A phenylalanine in a loop of the target, a DUF4440 domain-containing protein, marked one end of the site faced by a 67-residue helical minibinder.

Target sequence: MHTSLKKKLVELELYLLKADVRVSVQDLDQLIHDDFLEFGGSGISFGKKEVLKQLPREKCPEFSATAFELRHLSCDVAQLVYRATMKKPGEFITRYSLRSSLWRKSQGRWQMIFHQGTPCEPF

Starting binder: GRRELERAFMELARGKLSPRSYEIFLRLFKEFVEYYMDVRRFQGYGEEDAALKAVTRAYDDAMRGLQ

The predicted pose of the binder on its target:
Amino acid sequence: MHTSLKKKLVELELYLLKADVRVSVQDLDQLIHDDFLEFGGSGISFGKKEVLKQLPREKCPEFSATAFELRHLSCDVAQLVYRATMKKPGEFITRYSLRSSLWRKSQGRWQMIFHQGTPCEPF
Amino acid sequence: GRRELERAFMELARGKLSPRSYEIFLRLFKEFVEYYMDVRRFQGYGEEDAALKAVTRAYDDAMRGLQ
């Protein structure tokens, strides 16, 4: 099993959750594929343009992510699934979700091409 | 309906909580309503059940702020 790939993609996933990364258009541009698509928990969808525009303008939530599993879909495509919590700035409650990301390797570099968070009961 | 149910929950909490705890409750209730309205779409329960879950969590948490 490819535990080194799991460790690498988990590190990249967690990197995208960091406040200093989320305000860096350069870092986001390097890690997010041009064809990126996200389905948000409220039922909206958006792509890379919206991410690069909106993330630097938002206060970064407090995140945690656990229970990562890697699904190796092809030599250049992997799916990372995990459990996440999020506490929005200024809010009291913690929100829980199940997460899925697709990562694609091109020219030796992994980029996120899909992300979906599904709101769920606390775990 | 949902709005009438939420209003009733707020009135009940107002009668049971101190003014300070009620302020905390109202803020928590708003947040929990938004959260459970999203969750219920994926868990397959109705808006009234979501409001009930929201009020239960908000009330319990507001009461703990009294300690």

The binder's second helix ran from that residue, Phe92, and its neighbour Ile93, past Arg95 on a target strand, to the target's Thr118 to Pro122 stretch. All structures and shifts in binding described here came from computation, and none was measured.

## Trial 1: V39R+Y45S

Binder Val39, in helix 2, rested against target Pro119, Cys120 and Glu121, while Tyr45, in a binder loop, hydrogen-bonded to Glu121. Predicted affinity fell sharply when both were swapped. No reliable complex emerged; arginine may have crowded the site, or the tyrosine's bond may have been missed.

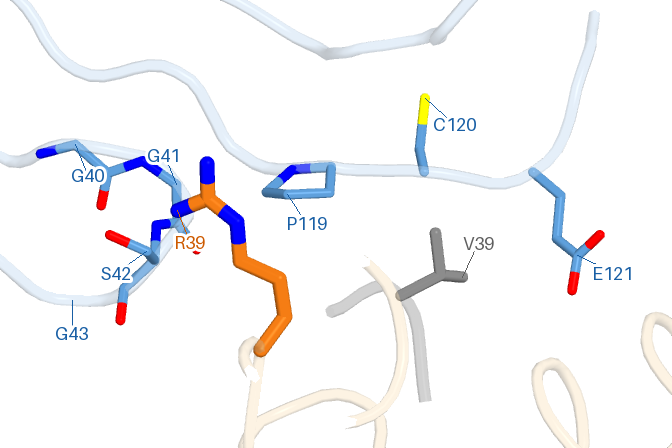
V39R laid onto the earlier pose near Pro119, Cys120 and Glu121, with the old side chain gray, the new one orange and target residues blue. Here and below, any dashes link polar atoms that lie close in one sampled model; the discussion ignores those that don't recur across predictions.

## Trial 2: L28Y

Leu28, in the binder's second helix, touched target Phe92. With tyrosine there, the modelled interaction got much weaker. The binder could not be placed with confidence, perhaps because the larger, more polar side chain fitted poorly among its existing neighbours.

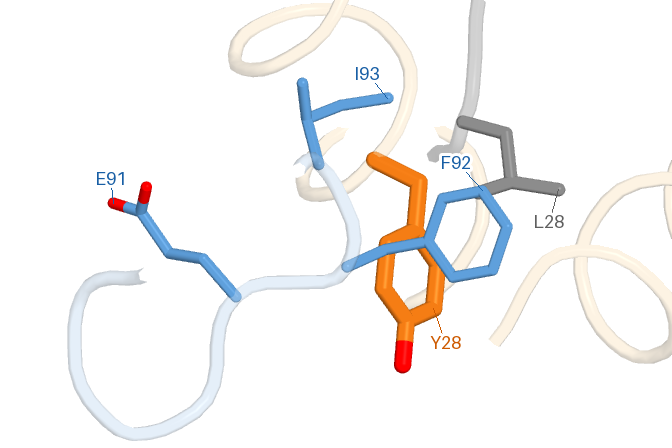
L28Y beside target Glu91, Phe92 and Ile93.

## Trial 3: L28Y+F32Y

The same swap beside target Phe92 was paired with one at binder Phe32, which lay against target Ile93. Predicted affinity rose, making this the best design so far. Tyr28 reached both Phe92 and Ile93, and Tyr32 stayed on Ile93. The effect of Tyr28 apparently depended on its neighbour a helical turn away, though F32Y was never tried alone.

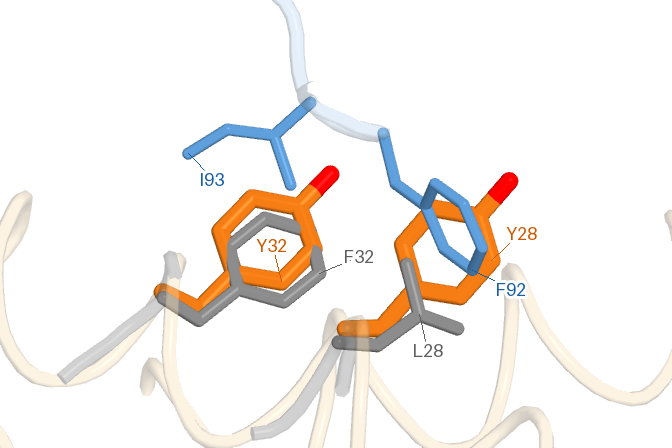
L28Y+F32Y with target Phe92 and Ile93.

## Trial 4: R27T

Binder Arg27, in helix 2, leaned on target Phe92. Threonine was expected to hurt binding and was not kept. It still touched Phe92, but a short, branched side chain probably covered the ring less well than arginine's long one.

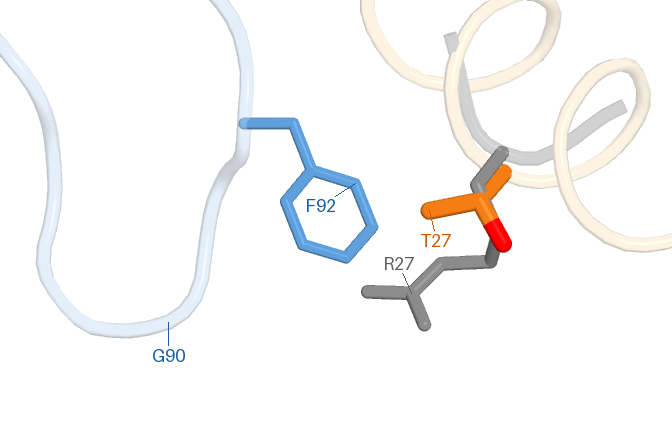
R27T near target Gly90 and Phe92.

## Trial 5: D60A

Asp60, in the binder's third helix, had no lasting contact with the target. Predicted affinity was essentially unchanged with alanine, which made none either. The charge seemed unimportant to the interface, and Asp60 stayed.

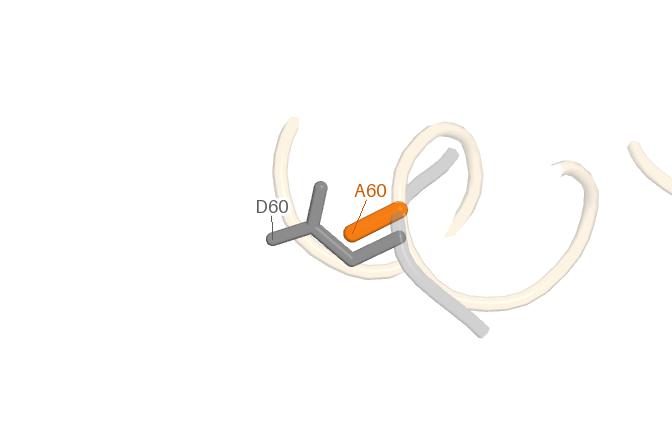
D60A, with no target residue close enough to draw.

## Trial 6: F42A

Late in helix 2, binder Phe42 sat against the target's strand residues Thr118 and Pro119. Cutting it back to alanine increased predicted affinity greatly, and the swap was carried forward. Ala42 touched only Pro119. Target Glu121 lost its hydrogen bond to binder Tyr45 and gained salt bridges to binder Arg40 and Arg57. Removing the bulky ring may have let the binder settle where these opposite charges could pair.

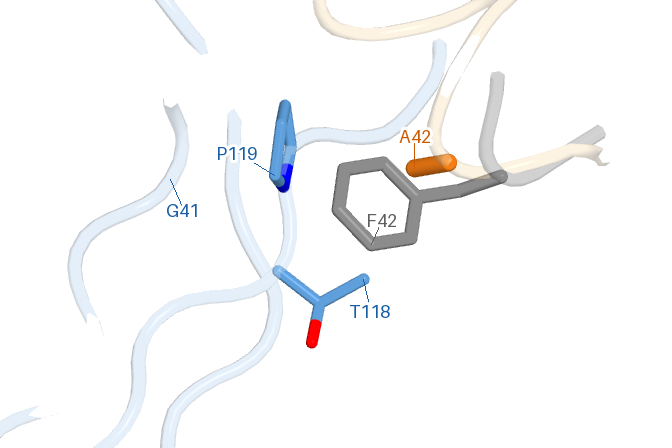
F42A with target Gly41, Thr118 and Pro119.

## Trial 7: Y36M

Binder Tyr36, in helix 2, only grazed target Glu121 and Pro122. The modelled interaction got weaker with methionine, so tyrosine remained. Met36 had no stable contact with the target, and a salt bridge between binder Glu34 and target Arg95 disappeared. The rigid ring may have helped position the helix despite its light touch.

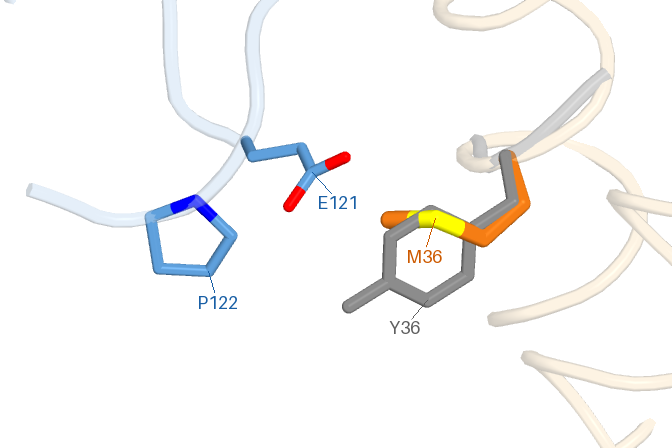
Y36M near target Glu121 and Pro122.

## Trial 8: Y28F

This swap removed the hydroxyl from binder Tyr28, which lay across target Phe92 and Ile93. Predicted affinity fell steeply, and Tyr28 was retained. Phenylalanine touched the same residues, so the contacts did not explain why the hydroxyl appeared to matter.

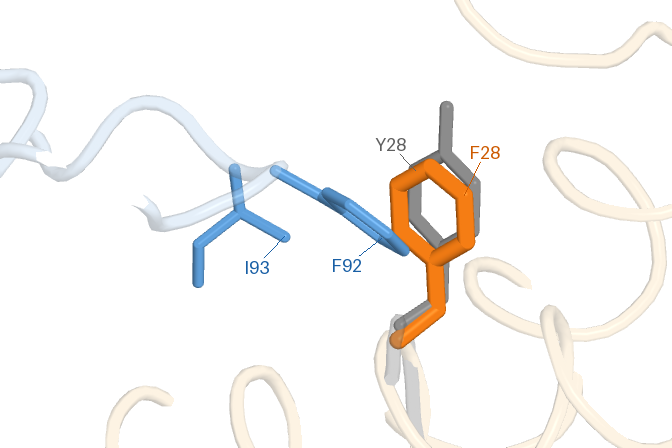
Y28F against target Phe92 and Ile93.

## Trial 9: R27H+Y28W

Binder Arg27 touched target Phe92 and hydrogen-bonded to the backbone of Gly90, while binder Tyr28 met Phe92 and Ile93. Replacing both was expected to hurt badly, and neither swap was kept. No dependable binding geometry was found. Histidine may have fallen short of Gly90, or tryptophan may have been too large, but their effects could not be separated.

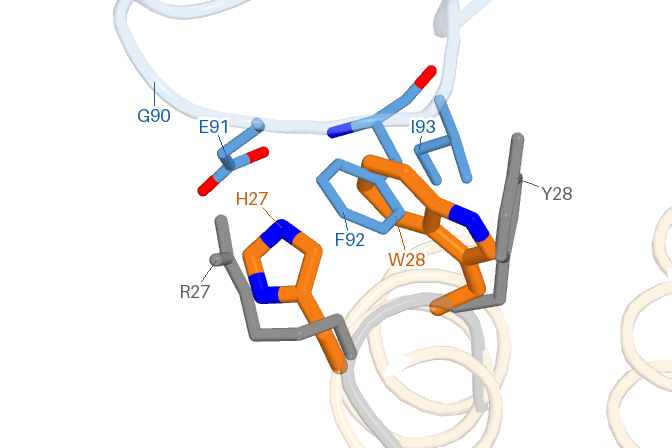
R27H+Y28W overlaid on the earlier pose, with target Gly90 to Ile93.

## Trial 10: G65A

Gly65, near the end of the binder's third helix, made no persistent contact with the target. Predicted affinity increased with alanine, which joined the best design so far. Ala65 had no steady contact either, so the benefit was probably indirect: alanine favors a helix more than flexible glycine does and may have steadied the fold.

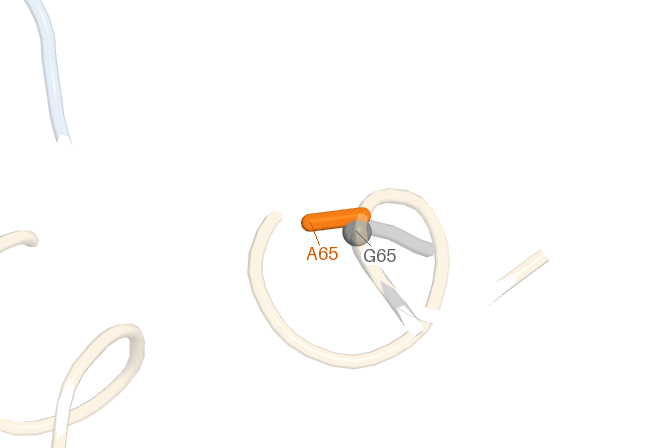
G65A, with no target residue near enough to show.

## Trial 11: V39I+R57N

Binder Val39 nestled against target Pro119 and Cys120, and binder Arg57 reached from helix 3 to form a salt bridge with target Glu121. The double swap made the modelled interaction far weaker and was dropped. The variant had no trustworthy placement. Neutral asparagine cannot form that salt bridge, and isoleucine adds bulk, so either or both could have been responsible.

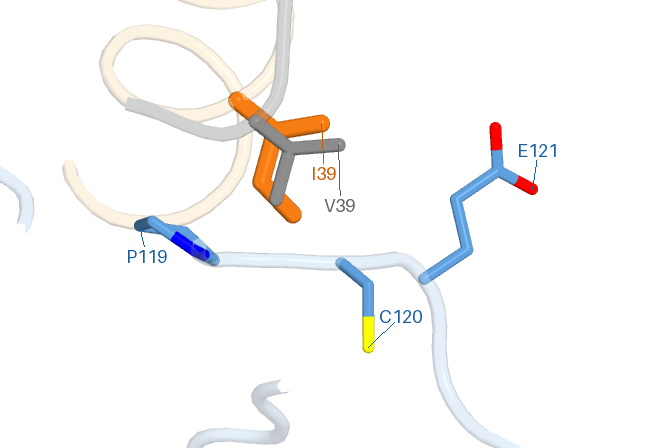
V39I beside target Pro119, Cys120 and Glu121.

## Trial 12: E31Q

Binder Glu31, in helix 2, lay along target Glu91, Phe92 and Ile93 and hydrogen-bonded to the backbone of the latter two, close to the like charge of Glu91. With glutamine, predicted affinity decreased, so Glu31 stayed. Gln31 removed the charge clash and kept the backbone bonds, but it no longer packed against Phe92, and binder Arg27 lost its bond to target Gly90. A carboxylate accepts backbone hydrogen bonds more strongly than an amide, which may have outweighed the repulsion.

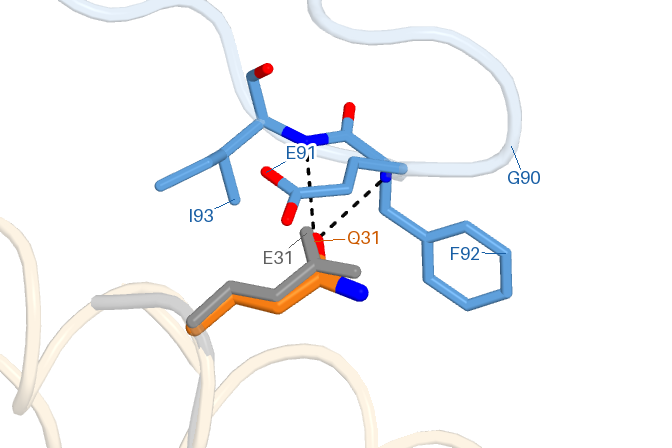
E31Q with target Gly90, Glu91, Phe92 and Ile93.

## Trial 13: E31M

Methionine next replaced binder Glu31, the partner of the target backbone at Phe92 and Ile93. A large fall in predicted affinity followed, and the swap was discarded. The complex could not be modelled reliably, plausibly because methionine offers little for those backbone groups to bond to.

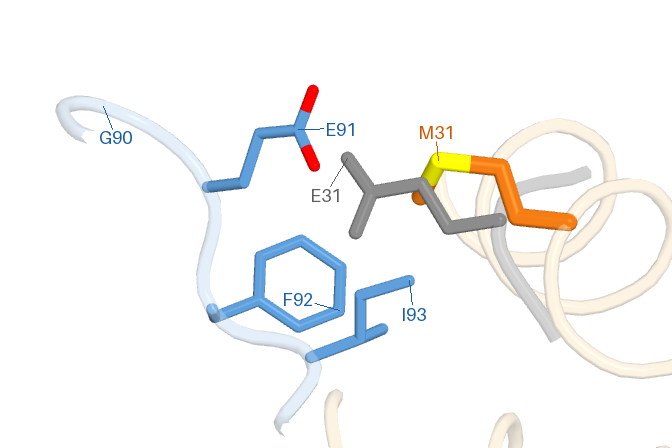
E31M by the target loop from Gly90 to Ile93.

## Trial 14: Y36E+Q43D

In the binder's second helix, Tyr36 now rested on target Pro122, and Gln43 brushed target Glu121. Making both acidic decreased predicted affinity markedly, leaving the best design so far unchanged. The binder's position became uncertain. Repulsion from Glu121 and loss of the ring were both plausible causes.

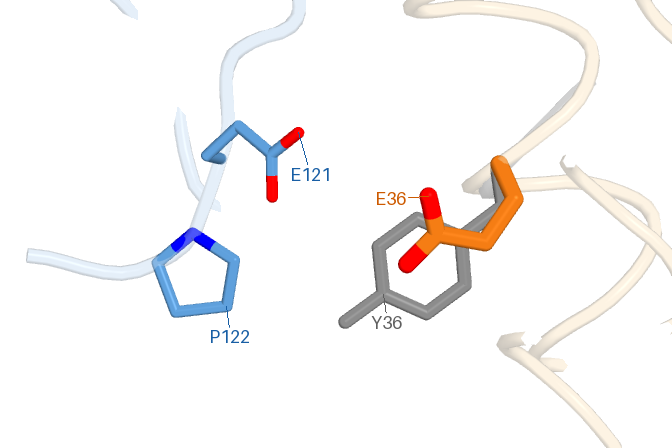
Y36E superimposed on the earlier pose, near target Glu121 and Pro122.

## Trial 15: E31F

Here an aromatic ring took the place of binder Glu31, against target Glu91 to Ile93. The modelled interaction got much weaker, and glutamate was kept. No convincing arrangement resulted. Phenylalanine's side chain cannot supply the bonds to the loop backbone, which fitted the idea that this spot needed a hydrogen-bond acceptor.

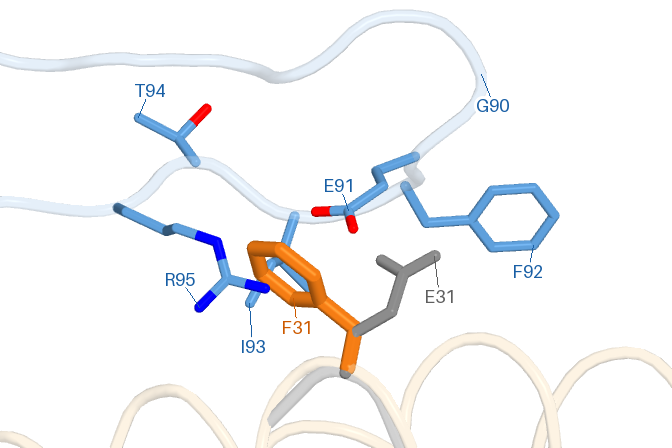
E31F laid onto the earlier pose, with target Gly90 to Arg95.

## Trial 16: Y35V

From the middle of helix 2, binder Tyr35 contacted target Ile93, Arg95, Tyr96 and Pro122 and hydrogen-bonded to the backbone of Tyr96 and Cys120. Valine was expected to hurt severely and was not adopted. The variant lacked a credible bound position, probably because valine has neither the reach nor the hydroxyl to link these target segments.

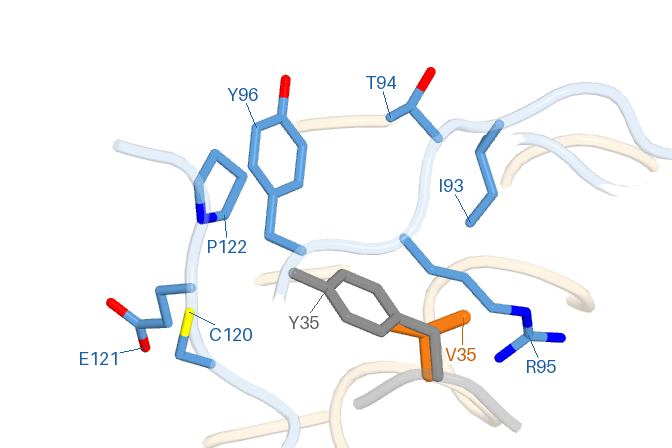
Y35V among target Ile93, Arg95, Tyr96, Cys120 and Pro122.

## Trial 17: D38E

Binder Asp38, in helix 2, touched target Pro119. Lengthening it to glutamate left predicted affinity about level, and Asp38 remained. Glu38 kept the same charge and the same contact, suggesting room for either length.

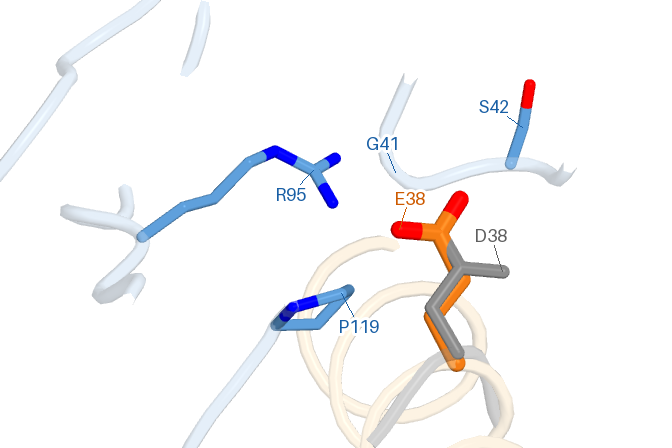
D38E near target Gly41, Ser42, Arg95 and Pro119.

## The final design

The best design overall carried L28Y+F32Y+F42A+G65A. Its predicted affinity was far above that of the start, and its interface was modelled with confidence.

Final binder: GRRELERAFMELARGKLSPRSYEIFLRYFKEYVEYYMDVRRAQGYGEEDAALKAVTRAYDDAMRALQ

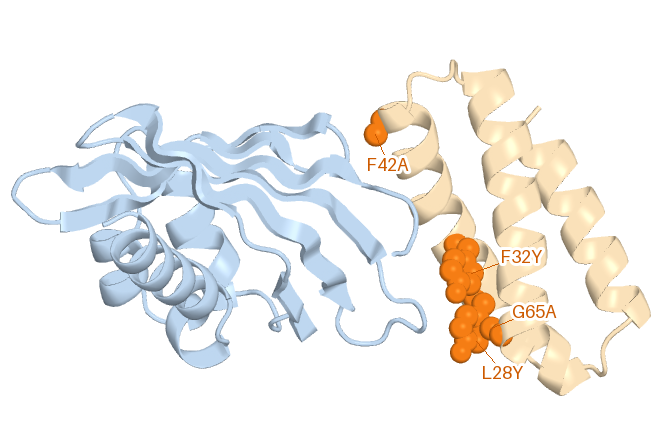
The whole final complex, with the target pale blue, the binder pale orange and side chains that differ from the start as orange spheres.

## What this target wants

The predictions favored a helix that combined aromatic packing with hydrogen bonds to the target's backbone. At the target's Gly90 to Ile93 loop, that meant a long arginine at binder position 27, tyrosines together at 28 and 32, and glutamate at 31 despite the nearby negative charge. Further along, they favored tyrosine at 35 to bridge target Tyr96 and Cys120, and tyrosine at 36 beside target Pro122.

Near target Pro119, the preferred design had a small residue at binder position 42 and valine at 39, though Val39 was only ever changed alongside another residue. Either acidic residue served at 38. Binder Arg40 and Arg57 paired with target Glu121, and helix-friendly alanine was favored at 65, away from the interface.

The predictions argued against hydrophobic residues at binder position 31, phenylalanine at 28, Tyr28 without Tyr32, loss of the ring at 35 or 36, a bulky ring at 42 and, less certainly, added negative charge near target Glu121.